User: The target is a bacterial DNA-binding transcriptional regulator of the HxlR family: MDEENRFCPVEAALAVIDGKWKPYIFRNLSGRTMRFGELQRDLPYVTRKILTQHLRELENDGIVVRTVFPQVPPKVEYSLSDYGKTFIPIMSSLSGWGQAHVERDNHDRAKQPDG

The starting design is a 79-residue minibinder: PTIMEIIKKKVEDSEDVLLDLVESDKDLEELDKIIDDGEGIIAKLIKFVKRVDFLPKEIKEGLLINLEEAEKLLEEEQQ

This is the structural model for those sequences.
Amino acid sequence: MDEENRFCPVEAALAVIDGKWKPYIFRNLSGRTMRFGELQRDLPYVTRKILTQHLRELENDGIVVRTVFPQVPPKVEYSLSDYGKTFIPIMSSLSGWGQAHVERDNHDRAKQPDG
Amino acid sequence: PTIMEIIKKKVEDSEDVLLDLVESDKDLEELDKIIDDGEGIIAKLIKFVKRVDFLPKEIKEGLLINLEEAEKLLEEEQQ
């Protein structure tokens, strides 16, 4: 593999959601605004350290917007940026392909009886 | 909402802000331990907020007002 393939555009897109919880964070923020605690409760096995890291990475990539309200009491909310929303059809296509893939794999296993 | 639900919401709102603004892994680990332990959480969060230096002044003041109000409500509820 030459050096030019190290910058494949597909790999760059995959890096955006590279992280166990990033696809789930993205899905949760599609169409709504959430606080840290709400995200954590919807992802019950994620540690606070990992969730923080993933949110910072998504924010740094311009996908997620963190909004701080210096009211009393203070509030912090997460949402998809306008740029992040452009990833929605990409995630939808990946999800559809993945579902079909799982169903194809289960079908093939059902056709192989133990004998 | 019940008084305990109001207290819970005030604590959760403060935790969310702190988790979003914490800059170092050391402070994050300390904060995470406070939240996971849960015992005396309001007092520990107040002490944490007063000690750290990553908070803008307005945010620190708002957190303390919120947490001290939660502490007062908890004391009244336990009497």
């Amino acid at each position: 593999m030459d050096e030019e393939n190290r910058f494949c555009p597909v790999e760059a897109a995959l890096a955006v959601i590279d992280g166990k919880w990033k696809p789930y964070i993205f899905r949760n923020l599609s169409g709504r605004t959430m606080r840290f605690g709400e995200l954590q409760r919807d992802l019950p096995y994620v540690t606070r350290k990992i969730l923080t890291q993933h949110l910072r990475e998504l924010e740094n990539d311009g996908i997620v917007v963190r909004t701080v309200f210096p009211q009393v009491p203070p509030k912090v909310e997460y949402s998809l940026s306008d740029y992040g929303k452009t990833f929605i059809p990409i995630m939808s296509s990946l999800s559809g392909w993945g579902q079909a893939h799982v169903e194809r794999d289960n079908h093939d296993r059902a056709k192989q009886p133990d004998g | 909402p019940t008084i305990m639900e109001i207290i819970k919401k005030k604590v959760e709102d403060s935790e969310d802000v702190l988790l979003d603004l914490v800059e170092s892994d050391k402070d994050l680990e300390e904060l995470d331990k406070i939240i996971d332990d849960g015992e005396g959480i309001i007092a520990k969060l107040i002490k944490f907020v007063k000690r750290v230096d990553f908070l803008p002044k307005e945010i620190k003041e708002g957190l303390l007002i919120n947490l001290e109000e939660a502490e007062k409500l908890l004391e009244e509820e336990q009497q």

Where do they meet?

Reply: Binder helix 1 runs past target R35, F36 and G37 and over the strand residues V76 and Y78. Helix 2 faces the target's positively charged R48 and K49, while helix 4 meets a nonpolar target loop containing P70, V72, P73 and P74. All structures and effects on binding here are computed predictions, not measurements.

User: With the starting design as the reference, what does L to F at position 28 do?

Reply: Predicted binding is stronger, and this mutant becomes the reference. The leucine in helix 2 rests against target K49, whereas phenylalanine also reaches R48 and T52. Its broad ring probably covers more of the nonpolar parts of those side chains.

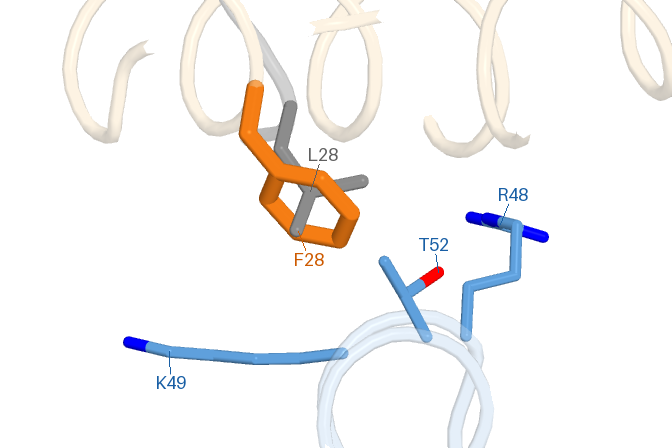
L to F at position 28, with the old side chain in gray, the new one in orange, and target R48, K49 and T52 in blue. These views use one predicted model apiece and draw its polar contacts as dashes; the text goes by what most predictions agree on, which may be fewer bonds.

User: What about I to E at position 59?

Reply: Computed binding goes down, so isoleucine stays. From helix 4 it lies against target P70 and P74. The mutant cannot be placed reliably, but a charged group plausibly suits those proline rings less well than a hydrocarbon does.

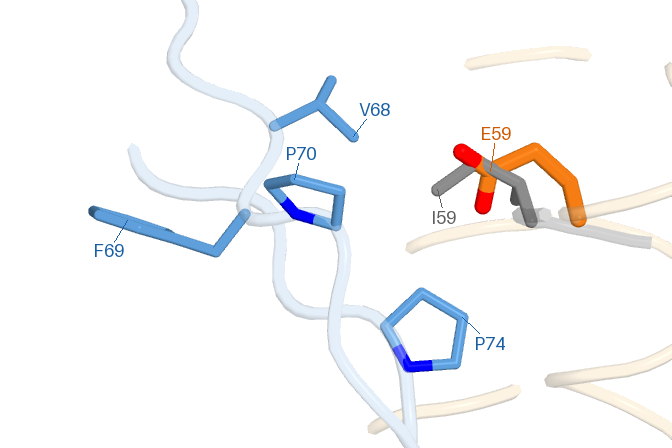
I to E at position 59, near target V68, F69, P70 and P74.

User: And D to W at position 20 with K to R at position 33?

Reply: Predicted binding is greatly improved, and both edits enter the reference. In helix 1, tryptophan gives up aspartate's hydrogen bond to target Y78, keeps touching R66 and V76, and reaches V68. Its backbone hydrogen bond moves from target R66 to R56. Nearby, binder D16 trades its contacts with target F36 and G37 for a salt bridge to R35. Position 33 has no lasting contact either way. Removing a charge beside the target's valines may help, though neither edit is tested alone.

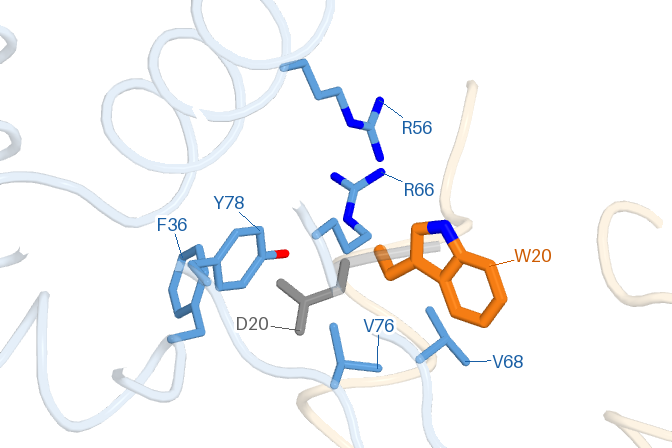
D to W at position 20, among target R56, R66, V68, V76 and Y78.

User: How about D to E at position 32 with K to R at position 72?

Reply: This mutant is expected to be a weaker binder and is set aside. In helix 2, glutamate keeps aspartate's salt bridge to target R48 and adds some packing, while position 72 in helix 4 has no stable contact before or after. These contacts don't explain the drop.

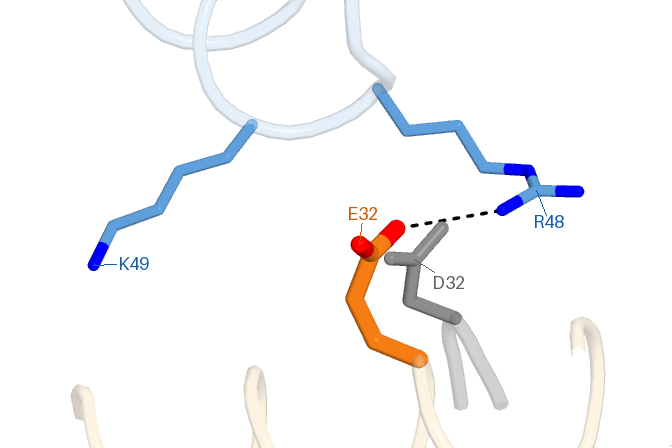
D to E at position 32, beside target R48 and K49.

User: What comes of D to L at position 16 with V to A at position 22?

Reply: Computed binding goes down sharply, so the reference stands. Binder D16 forms a salt bridge with target R35, and the loop residue V22 has a backbone hydrogen bond with target R56. Leucine cannot pair with a charge, which may be the cost, but the edits come together and the mutant's placement is uncertain.

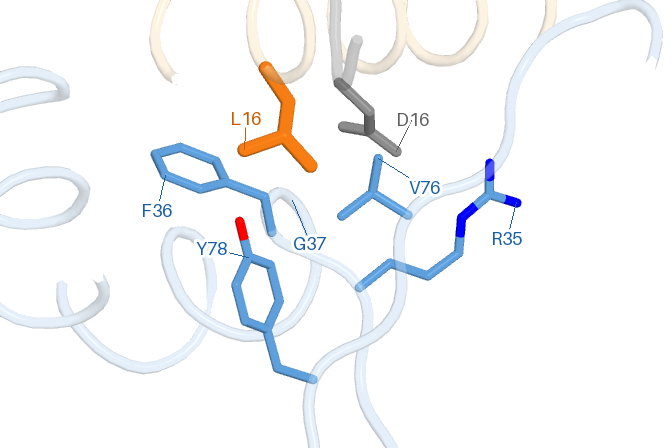
D to L at position 16, with target R35, F36 and G37.

User: What does D to E at position 32 do on its own?

Reply: Predicted binding is reduced, and aspartate is retained. Here the salt bridge to target R48 gives way to a hydrogen bond with that residue's backbone. The charge is the same, so the extra length seems a poorer fit in this reference, with or without the edit at position 72.

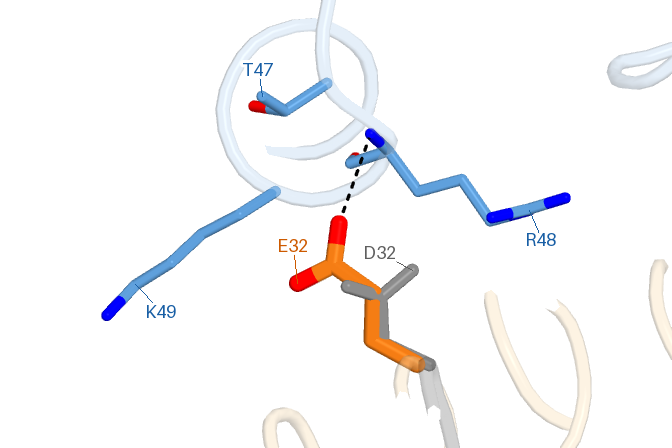
D to E at position 32, next to target T47, R48 and K49.

User: And L to K at position 21 with I to L at position 35?

Reply: Predicted binding is essentially unchanged, and neither edit is kept. Position 21 in helix 1 only grazes target R56 with either residue. In helix 2, leucine leans on target R48 as isoleucine does, consistent with their similar size and nonpolar character.

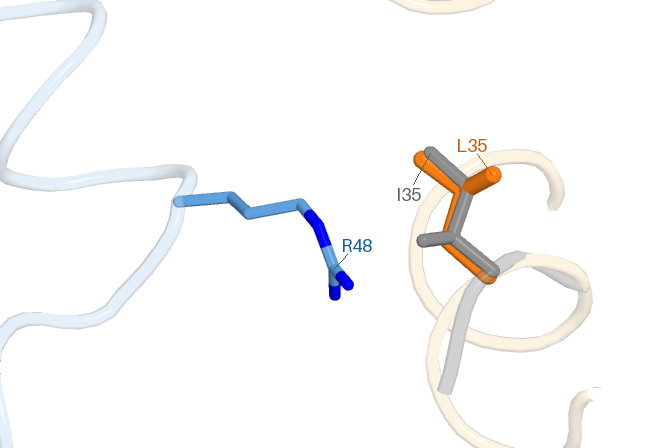
I to L at position 35, beside target R48.

User: What about L to W at position 63 with N to W at position 66?

Reply: The mutant is expected to be a much weaker binder and is dropped. Both helix 4 positions still touch target P73, and W66 also reaches target V72, so the contacts offer no clear cause. Two bulky rings may be hard to accommodate against this proline-rich loop.

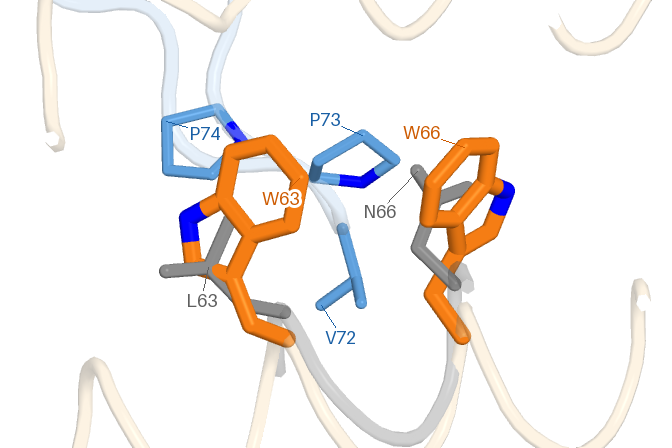
L to W at position 63 and N to W at position 66, with target V72, P73 and P74.

User: How does D to S at position 32 with D to N at position 36 fare?

Reply: Predicted binding is far weaker, so both aspartates stay. In the reference, each forms a salt bridge from helix 2 to target R48. Serine makes no lasting contact, and asparagine offers only a neutral hydrogen bond. Losing negative charge around the arginine is the likely cause, though each edit's share is unknown.

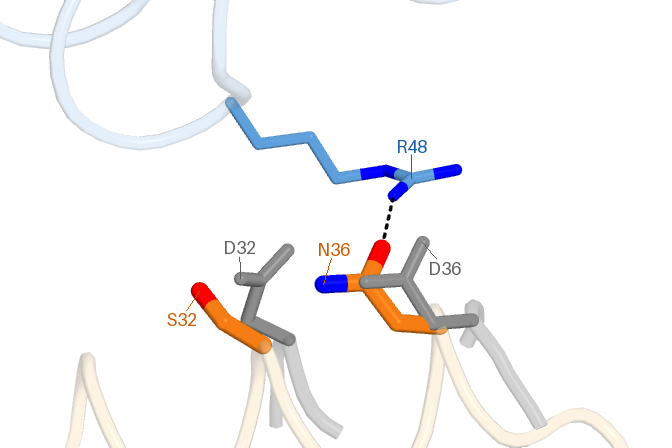
D to S at position 32 and D to N at position 36, around target R48.

User: And D to L at position 25 with D to E at position 36?

Reply: Computed binding falls steeply, and the reference is kept. Binder D25 in helix 2 just brushes target K49, while D36 pairs with target R48. The mutant has no dependable modelled arrangement. Removing an acid near the lysine could matter, as could lengthening the arginine's partner.

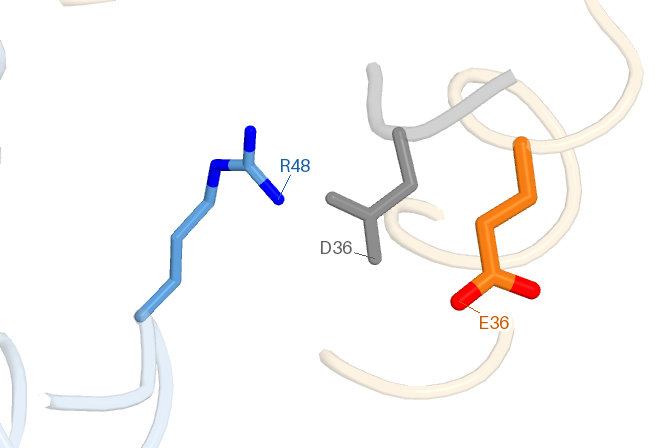
D to E at position 36 near target R48, with the mutant laid onto the reference's pose.

User: What happens with E to A at position 12 and W to S at position 20?

Reply: Computed binding goes up, making this mutant the reference. Alanine loses the glutamate's faint contact with target R35 and R41. Serine touches target V76 and Y78, restores the hydrogen bond to Y78, and returns the backbone hydrogen bond to R66. The binder also shifts: its V17 gains contact with target K75 and V76, and its D16 bonds to the backbone of target G37 again, while its L19 and L63 let go of target R56 and P73, respectively.

Serine may supply the original aspartate's contacts without its charge, an inference that also fits the gain with uncharged tryptophan. The edit at position 12 could contribute too.

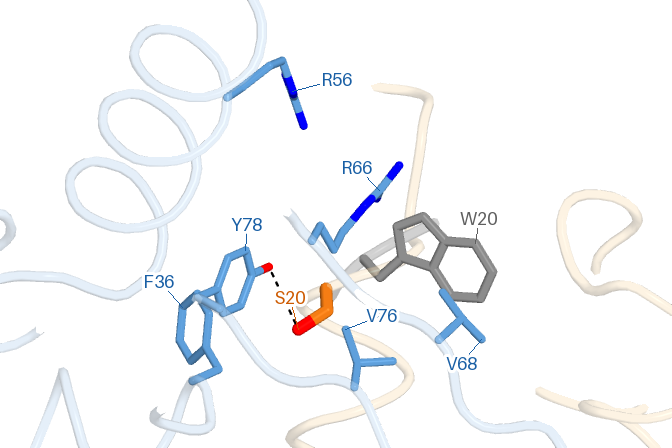
W to S at position 20, among target R56, R66, V68, V76 and Y78.

User: What about L to F at position 19 with D to W at position 32?

Reply: Predicted binding is weaker, so neither carries forward. In helix 1, phenylalanine sits against target F36 and R48 as leucine does. Tryptophan loses the salt bridge to R48 and finds no steady partner, and binder I35 and D36 lose their hold on that arginine too. Disruption of this cluster probably accounts for the decline.

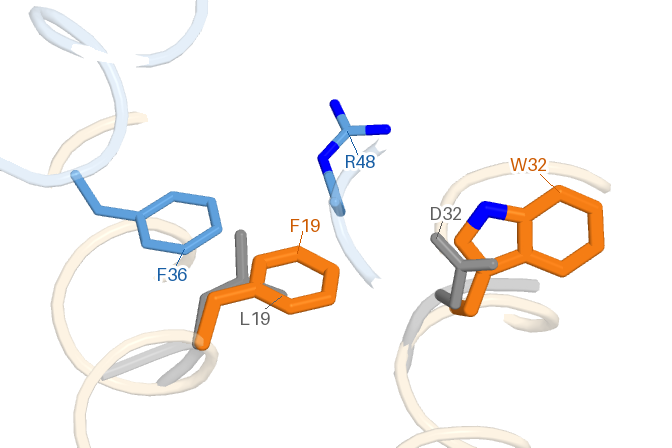
L to F at position 19 and D to W at position 32, with target F36 and R48.

User: And N to Q at position 66?

Reply: Computed binding stays about level, and asparagine remains. Both amides rest against target P73, so the loop appears to tolerate a little extra length.

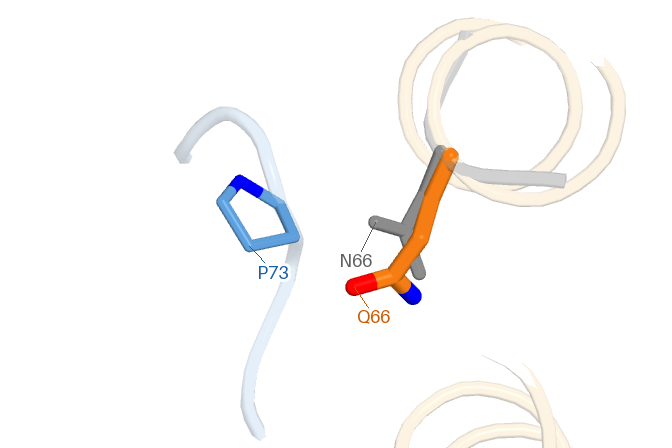
N to Q at position 66, beside target P73.

User: How about E to S at position 23 with I to L at position 35?

Reply: There is no real change in predicted binding, and the reference holds. Position 23, in a binder loop, only skims target R56 before and after. Leucine again preserves the packing against target R48.

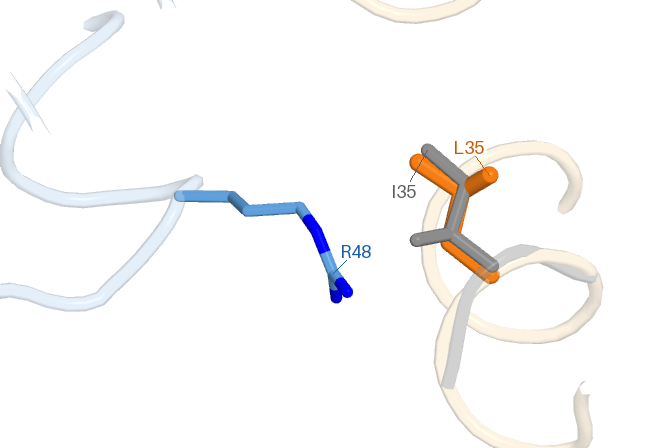
I to L at position 35, with target R48.

User: What does I to Q at position 35 do?

Reply: The mutant is expected to bind about as well, and it is not adopted. Glutamine still lies along target R48 and adds a hydrogen bond to it. That bond may only repay the cost of taking a polar group out of water.

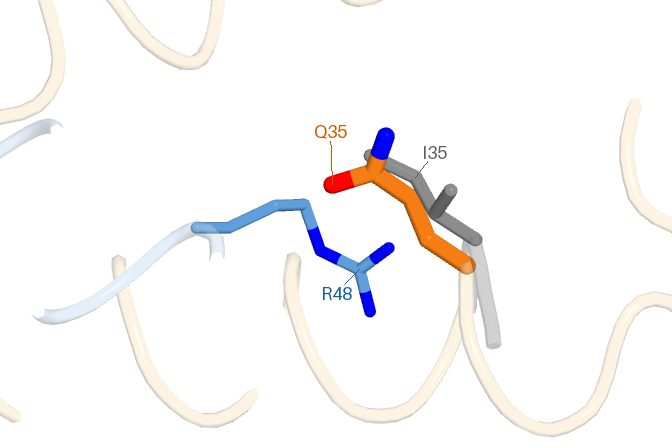
I to Q at position 35, next to target R48.

User: And D to E at position 32 in the current reference?

Reply: Predicted binding is roughly unchanged, so aspartate stays. Glutamate keeps the salt bridge and also nestles against target R48. The same edit reduces computed binding in the previous reference, so the binder's shifted position may accommodate the longer side chain better.

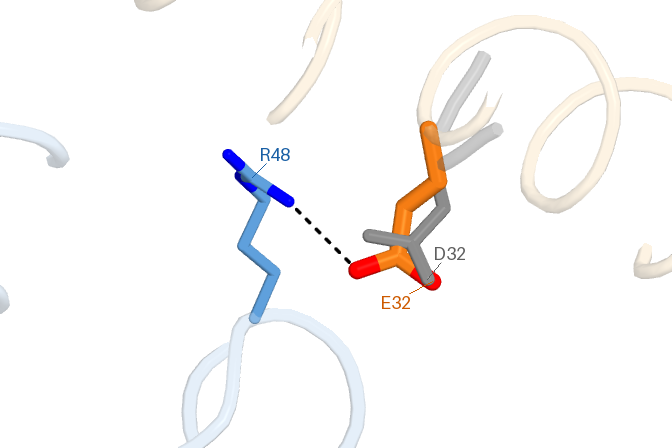
D to E at position 32, with target R48.

User: What about L to S at position 19 with I to D at position 35?

Reply: Predicted binding is reduced, and the edits are left out. Serine still touches target F36 and R48, adding a hydrogen bond to R48 and a backbone one with T52. Aspartate replaces isoleucine's packing with a salt bridge to target R48, but binder D36 loses its own. Although binder D25 also gains a salt bridge to target K49, the new polar contacts may not make up for the lost nonpolar bulk.

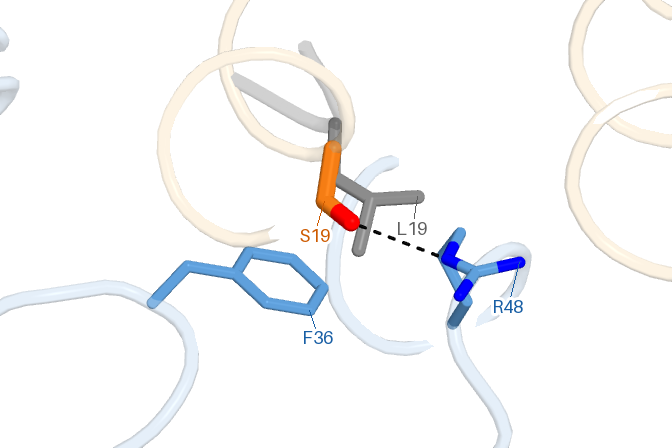
L to S at position 19, near target F36 and R48.

User: Which design comes out best overall?

Reply: It is the current reference: PTIMEIIKKKVADSEDVLLSLVESDKDFEELDRIIDDGEGIIAKLIKFVKRVDFLPKEIKEGLLINLEEAEKLLEEEQQ

Its predicted binding is much stronger than the starting design's, and its interface is modelled with confidence. It carries E to A at position 12, D to S at position 20, L to F at position 28 and K to R at position 33.

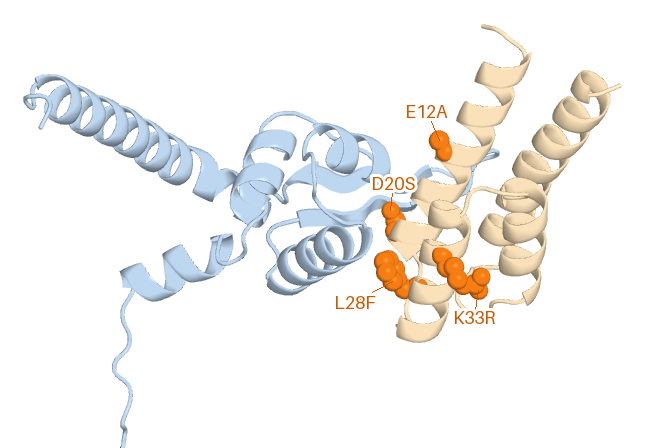
The final complex, with the target in pale blue, the binder in pale orange and the side chains that differ from the start as orange spheres.

User: What does this target want from a binder?

Reply: The predictions favor surrounding target R48 with both charge and nonpolar surface: aspartates at binder positions 32 and 36, leucine at 19 and phenylalanine at 28. Position 35 accepts isoleucine, leucine or glutamine. On helix 1, they favor an acid at 16 facing target R35 and an uncharged residue at 20, with serine hydrogen bonding to target Y78 in the best design. On helix 4, they favor a nonpolar residue at 59 and moderately sized ones at 63 and 66 against the target's proline-rich loop.

They disfavor stripping the acids that face the target's arginines, putting a negative charge at 59, placing tryptophans at both 63 and 66, or making 19 and 35 small and polar together. Several of these lessons rest on paired edits, and extra contacts alone do not ensure stronger predicted binding.